Reading a nanobody's interface with ENY2

Our starting design was a nanobody of 125 residues, modelled against a largely helical surface of the transcription and mRNA export factor ENY2.

Here is the target: MNQQSRLAGDFINQRTNLLAQKLRESGEDSRLEEYLRQKLIECRWRDDLKDYCKEVIRQKGLEKITIEELTDMLYVRGQATIPNKVKEDLLSRLRQFFDENQI

And here is the starting binder: EVQLVESGGGVVQPGGSLRLSCAASGFTINLASTYWYRQAAGIERELIAYIRPGGKTTYVDSVKGRFTISRDNSENTMYLQMNSLRAEDTGLYYCARPSNSLLAFVLGLPGFRHWGQGTLVTVSS

Every structure, and every effect of changing the sequence, came from computation rather than measurement. I'll number residues sequentially along each chain, without an antibody numbering scheme.

The binder's CDR3 loop made most of the contacts. Its L102, L103, V106 and L107 lay along a hydrophobic surface that included target L36, L40, L90 and L94, while its F105 sat beside target W45 and Y75. Farther along the loop, L109, G111 and F112 met the target helix spanning I12 to A20. From CDR1 and CDR2, binder N30, L31, R52 and P53 covered a patch around the target's acidic E68 and D72.

Let's begin with T58Y, in CDR2, where the threonine had no consistent contact with the target. The predicted binding call was a gain, and T58Y was carried forward. The tyrosine found no lasting partner either, although binder F112 picked up target L19 and binder P53 let go of target E68. These contacts don't readily explain the improvement.

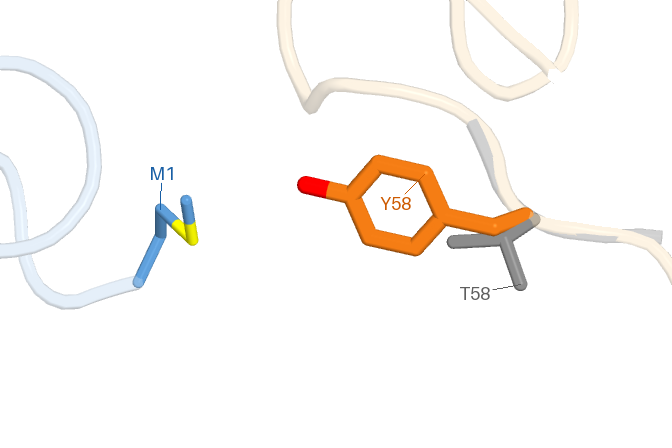
T58Y near target M1, with the old binder laid onto the new pose, the old side chain gray, the new one orange and target residues blue. The close-ups each come from a single predicted structure, whose polar contacts are dashed; only those that persist from model to model count as bonds in the text.

L103N+L107N changed two CDR3 leucines. L103 had rested against target D29, L32, L36 and L90, with a backbone hydrogen bond to E33, and L107 against target L90 and L94. Think of this pair as a large predicted downgrade from the best design so far. No reliable bound arrangement emerged. Polar amides probably suited that leucine-rich surface poorly, though we can't divide the blame between them.

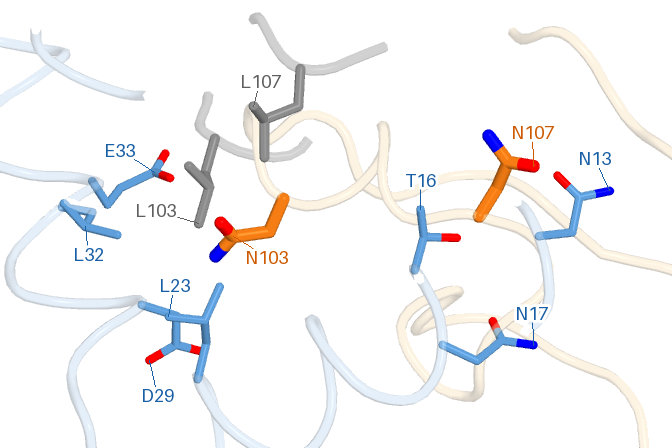
L103N+L107N laid onto the earlier design's pose, with target residues including L23, D29, L32 and E33.

G108P replaced a CDR3 glycine that only grazed target Q79. In this variant, the binder's modelled hold was weaker. The proline made no consistent contact, the binder shifted, and its N30 and L31 lost target E68 and I67, respectively. Proline restricts the backbone, so in this sequence it may have altered how the whole binder sat.

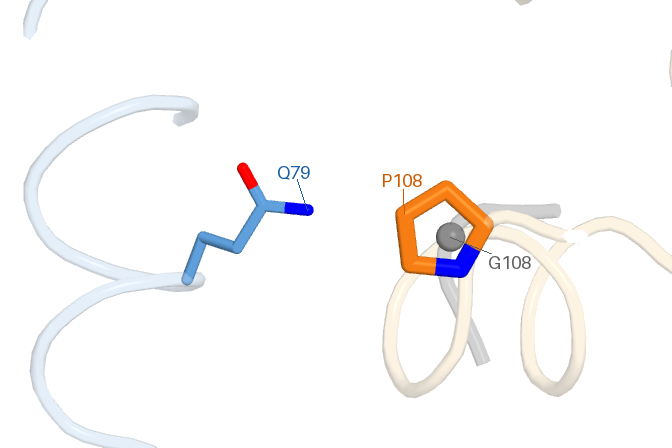
G108P beside target Q79.

G111N changed another CDR3 glycine, whose backbone was hydrogen-bonded to target T16. Predicted binding showed little change, and the glycine stayed. The asparagine had no regular partner, and binder F112 lost target L19, suggesting that neither that contact nor the hydrogen bond was essential.

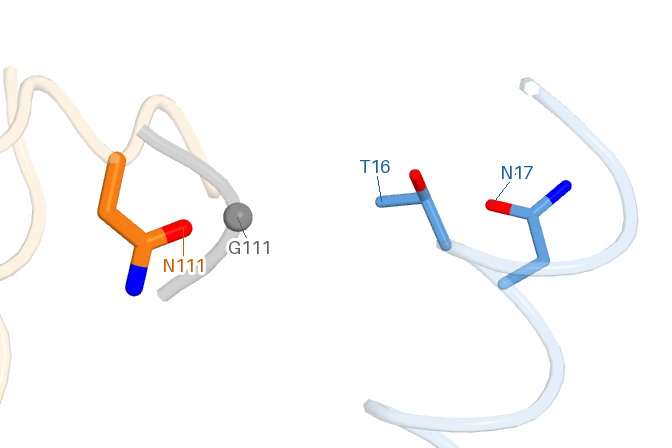
G111N with target T16 and N17.

Back in CDR2, P53S replaced a proline that lay against target T71 and D72. This mutation was expected to lower affinity. The serine formed hydrogen bonds to the backbone of target E68 and D72, while binder F112 lost target L19. The new bonds apparently did not repay the loss of proline's packing or rigidity.

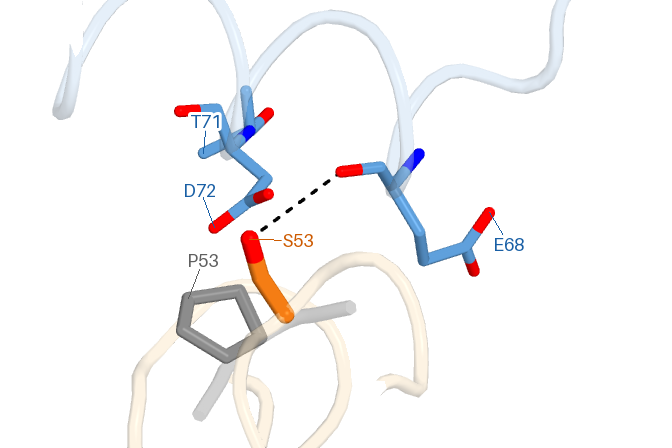
P53S with target E68, T71 and D72.

Now consider F105K. This CDR3 phenylalanine had nestled among target W45, Y75, G78, Q79 and I82, with its backbone hydrogen-bonded to Q79. The computed verdict on binding was a heavy loss, and the binder could not be placed with confidence. A flexible, charged lysine was probably a poor substitute for a flat ring in that largely hydrophobic pocket.

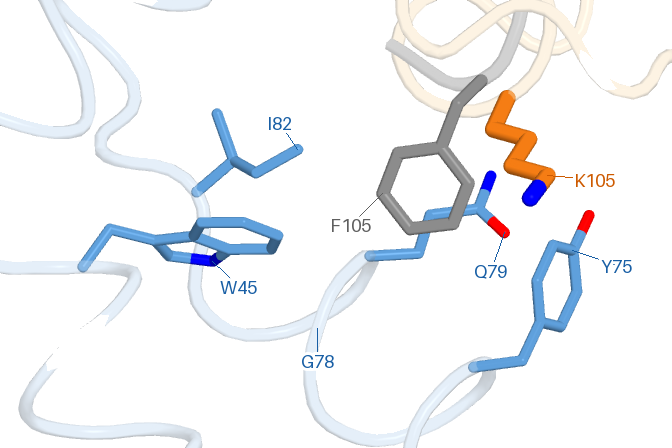
F105K with target W45, Y75, G78, Q79 and I82.

R52N changed the CDR2 arginine that leaned on target D72 and formed a salt bridge with it. Count this as a major downgrade in predicted binding. There was no trustworthy pose to inspect. Asparagine is much shorter and may have been unable to pack against D72, but this design alone could not separate length from charge.

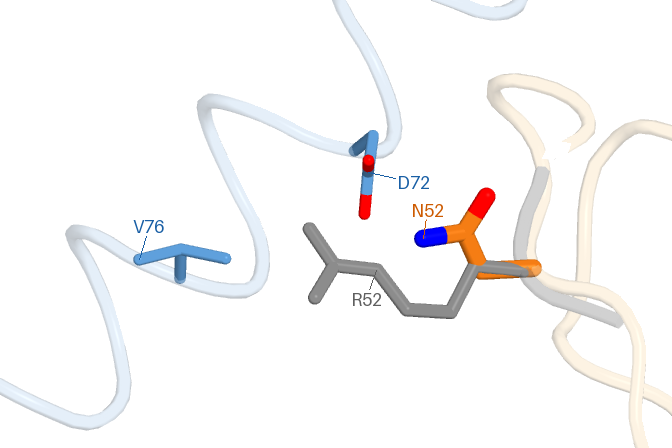
R52N laid onto the earlier design's pose, with target D72 and V76.

S101R replaced a CDR3 serine that just brushed target E33. Here the modelled hold on the target was stronger, making T58Y+S101R the best design so far. The arginine lay against E33 and formed a salt bridge with it. Its length and positive charge likely let it engage an acid that serine could scarcely reach.

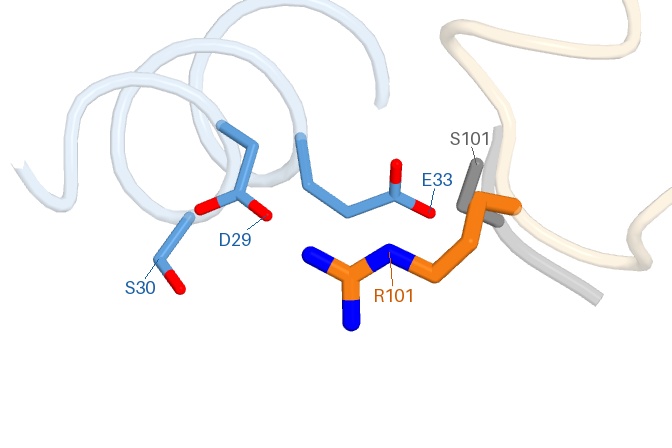
S101R with target D29, S30 and E33.

F105L+L107F traded side chains between two CDR3 positions. F105 had occupied the pocket by target W45 and Y75, and L107 had touched target L90, L91 and L94. Predicted binding decreased sharply, with no dependable pose. Leucine may have underfilled the pocket, although the pair could not tell us which mutation was responsible.

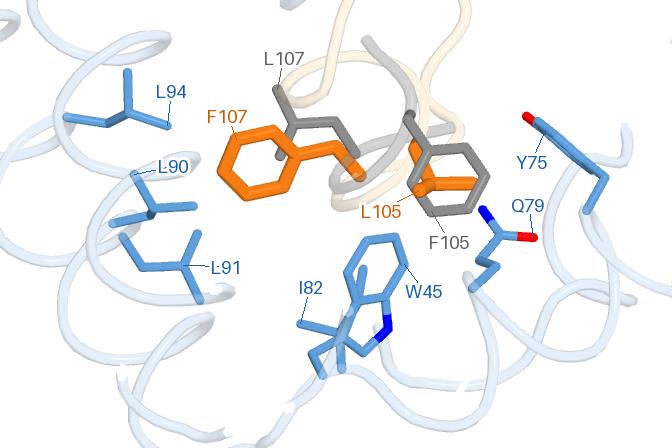
F105L+L107F with target W45, Y75, Q79, I82, L90, L91 and L94.

S33I+G108P combined a mutation at a CDR1 serine, which had no regular target contact, with one at the glycine skimming target Q79. Together they were expected to raise affinity, and both joined the best design so far. The isoleucine found no steady partner and the proline still only skimmed Q79, but binder L109 gained packing against target T16, and binder G111 a backbone hydrogen bond to it. Perhaps the loop settled more favorably. Remember that G108P alone had fared worse, before S101R was present. Its effect may depend on the surrounding sequence, and neither new mutation can take sole credit.

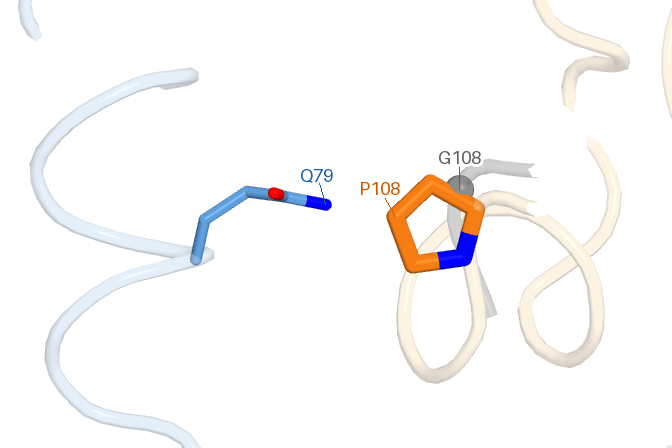
G108P, from S33I+G108P, beside target Q79.

F105P again changed the ring held between target W45, Y75 and their neighbors. The predicted binding call was a severe loss, and no convincing complex formed. Proline lacks both an aromatic ring and a backbone amide hydrogen, so it could have disturbed packing, hydrogen bonding and loop shape at once.

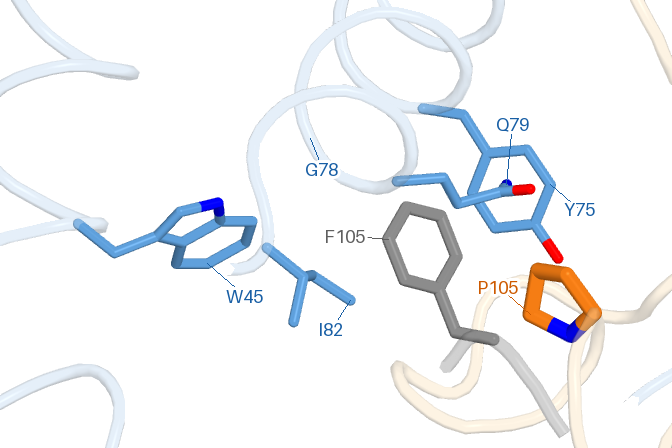
F105P with target W45, Y75, G78, Q79 and I82.

N30S+L109P involved two loops. In CDR1, N30 had packed against target E68 and hydrogen-bonded to it, while in CDR3, L109 had touched target N13 and T16. Think of the pair as a downgrade to modelled binding. Serine preserved both interactions with E68, whereas proline kept T16 but lost N13. That hints at the proline, but neither mutation was tried alone.

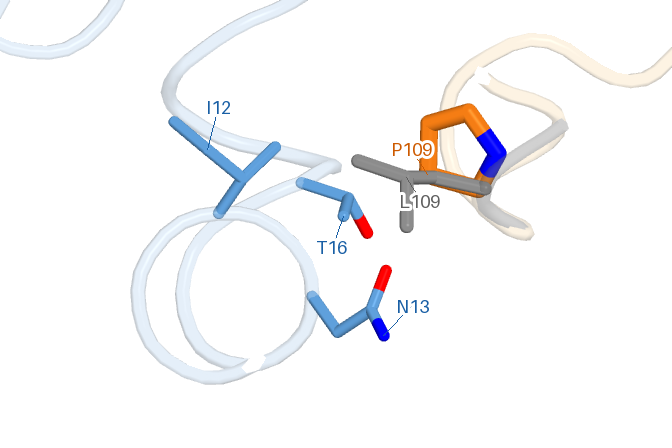
L109P, from N30S+L109P, with target I12, N13 and T16.

R52M brought us back to the arginine salt-bridged to target D72. The binder's predicted hold was about unchanged, and arginine was retained. Methionine gave up the salt bridge but still lay against D72, and binder G54 added a backbone hydrogen bond to that residue. Set beside R52N, this suggests that a side chain long enough to pack mattered more than charge.

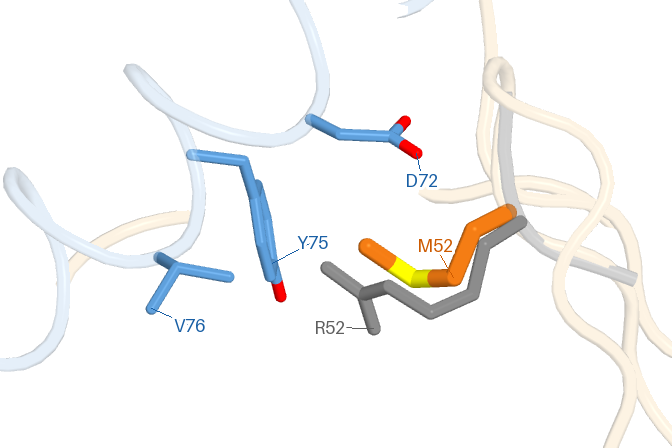
R52M with target D72, Y75 and V76.

G111Y put a tyrosine where the glycine backbone had bonded to target T16. Computed binding went down. The ring reached target L19, A20 and L23, but the binder moved, and its L102, L109 and F112 lost packing against target E33, T16 and A20, respectively. Making room for so much bulk probably cost more than the new contacts returned.

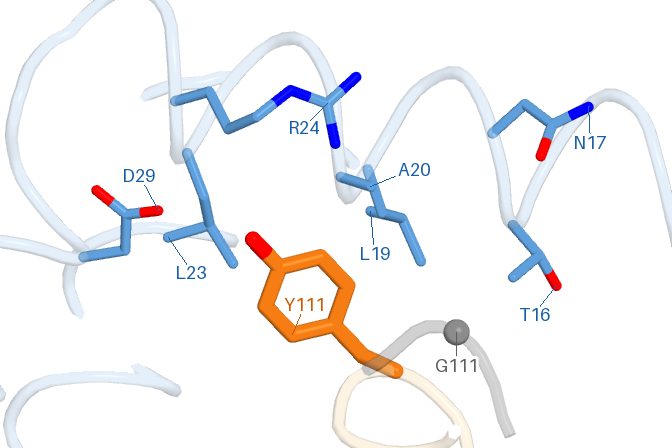
G111Y with target residues including T16, L19, A20 and L23.

G111A added just a methyl group to that same glycine by target T16. It was expected to leave affinity roughly intact, and was not carried forward. Alanine lightly brushed target T16, L19 and A20, while binder L109 lost T16 and binder F112 lost A20. The position seemed to tolerate modest side chains without benefiting from them.

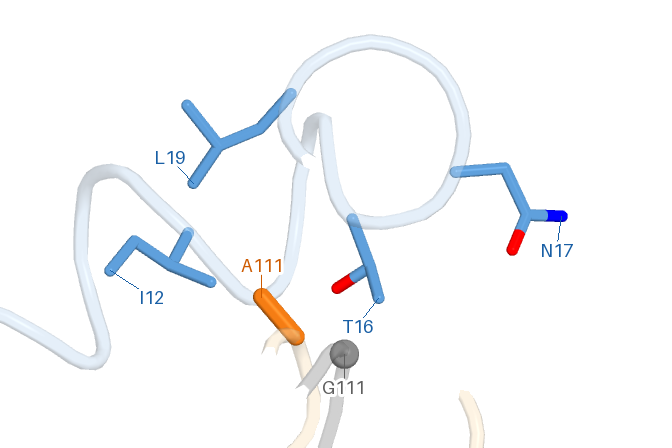
G111A with target I12, T16, N17 and L19.

L107F, now on its own, replaced the leucine resting on target L90 and L91. Regard it as about neutral for predicted binding, so leucine stayed. The ring kept both contacts and added target L94, but binder L103 and V106 lost target L36, and L103 also lost its backbone bond to target E33. Gains and losses may simply have cancelled.

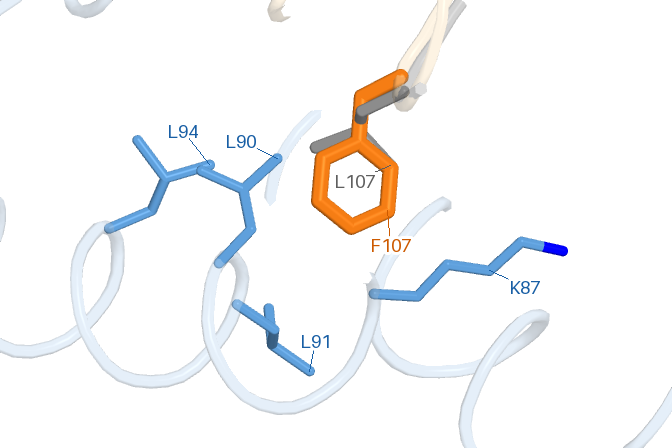
L107F with target K87, L90, L91 and L94.

L102V changed a CDR3 leucine that touched target E33, L36, R37 and L40, with a backbone hydrogen bond to E33. In this variant, the modelled grip was weaker. Valine kept everything except L40, and binder G111 lost its bond to target T16. The shorter side chain probably could not span the whole patch.

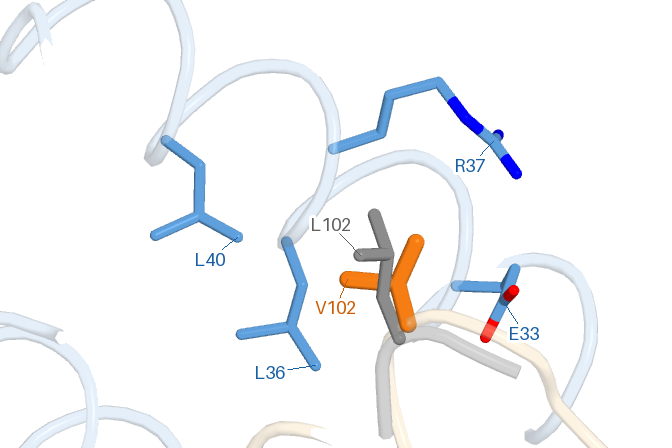
L102V with target E33, L36, R37 and L40.

F105L, also on its own, replaced the ring surrounded by target W45, Y75, G78, Q79 and I82. Predicted binding fell steeply. Leucine kept W45, I82 and the backbone bond to Q79, but lost the rest of that packing. The pose shifted too: binder L103 moved onto target D29 and E33, both it and binder V106 left target L36, and binder L107 left target L91. Being hydrophobic was apparently not enough here. With L107F about neutral alone, F105L likely accounted for the earlier paired result.

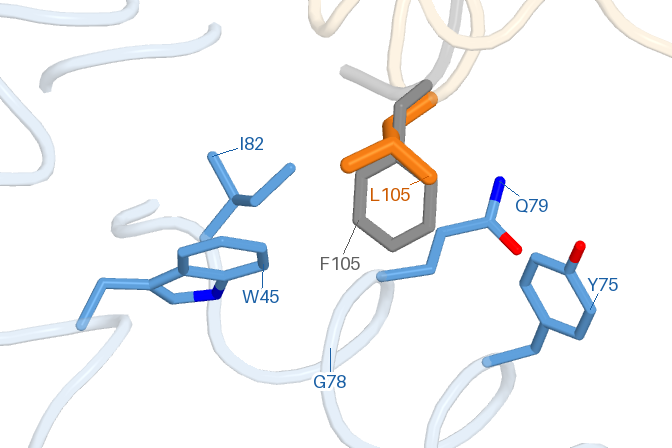
F105L with target W45, Y75, G78, Q79 and I82.

So the best design overall was S33I+T58Y+S101R+G108P, with a confidently modelled interface and far better predicted binding than the start.

Here is its sequence: EVQLVESGGGVVQPGGSLRLSCAASGFTINLAITYWYRQAAGIERELIAYIRPGGKTYYVDSVKGRFTISRDNSENTMYLQMNSLRAEDTGLYYCARPSNRLLAFVLPLPGFRHWGQGTLVTVSS

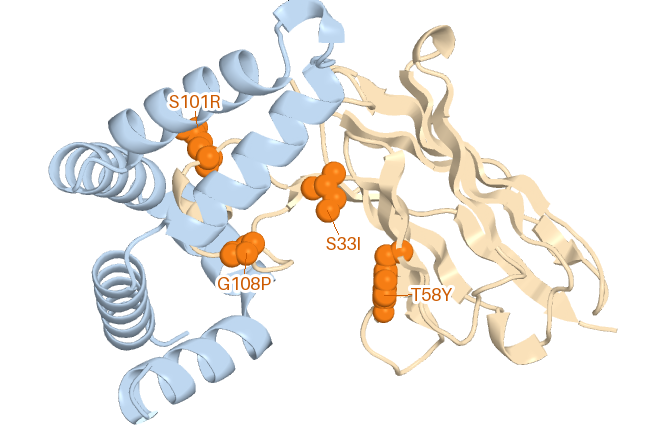
The whole final complex, with the target pale blue, the binder pale orange and side chains that differ from the start as orange spheres.

What, then, did ENY2 want from a binder? The predictions favored a hydrophobic CDR3 built around F105, whose ring fitted among target W45, Y75, G78, Q79 and I82. They favored leucine's reach at binder position 102, and nonpolar side chains at 103 and 107 against the target's leucines, with either leucine or phenylalanine acceptable at 107.

Around that core, they favored arginine at binder position 101 beside target E33, a long side chain such as arginine or methionine at 52 against target D72, and proline at 53. Binder Y58 and the pairing of I33 with P108 were also favored, though direct contacts did not explain why.

The predictions argued against lysine, proline or leucine at binder position 105, shortening 52 or 102, making 103 and 107 polar together, a bulky ring at 111, and N30S+L109P. They also counselled judging each mutation by the whole interface, since a new contact in one place often came with a loss in another.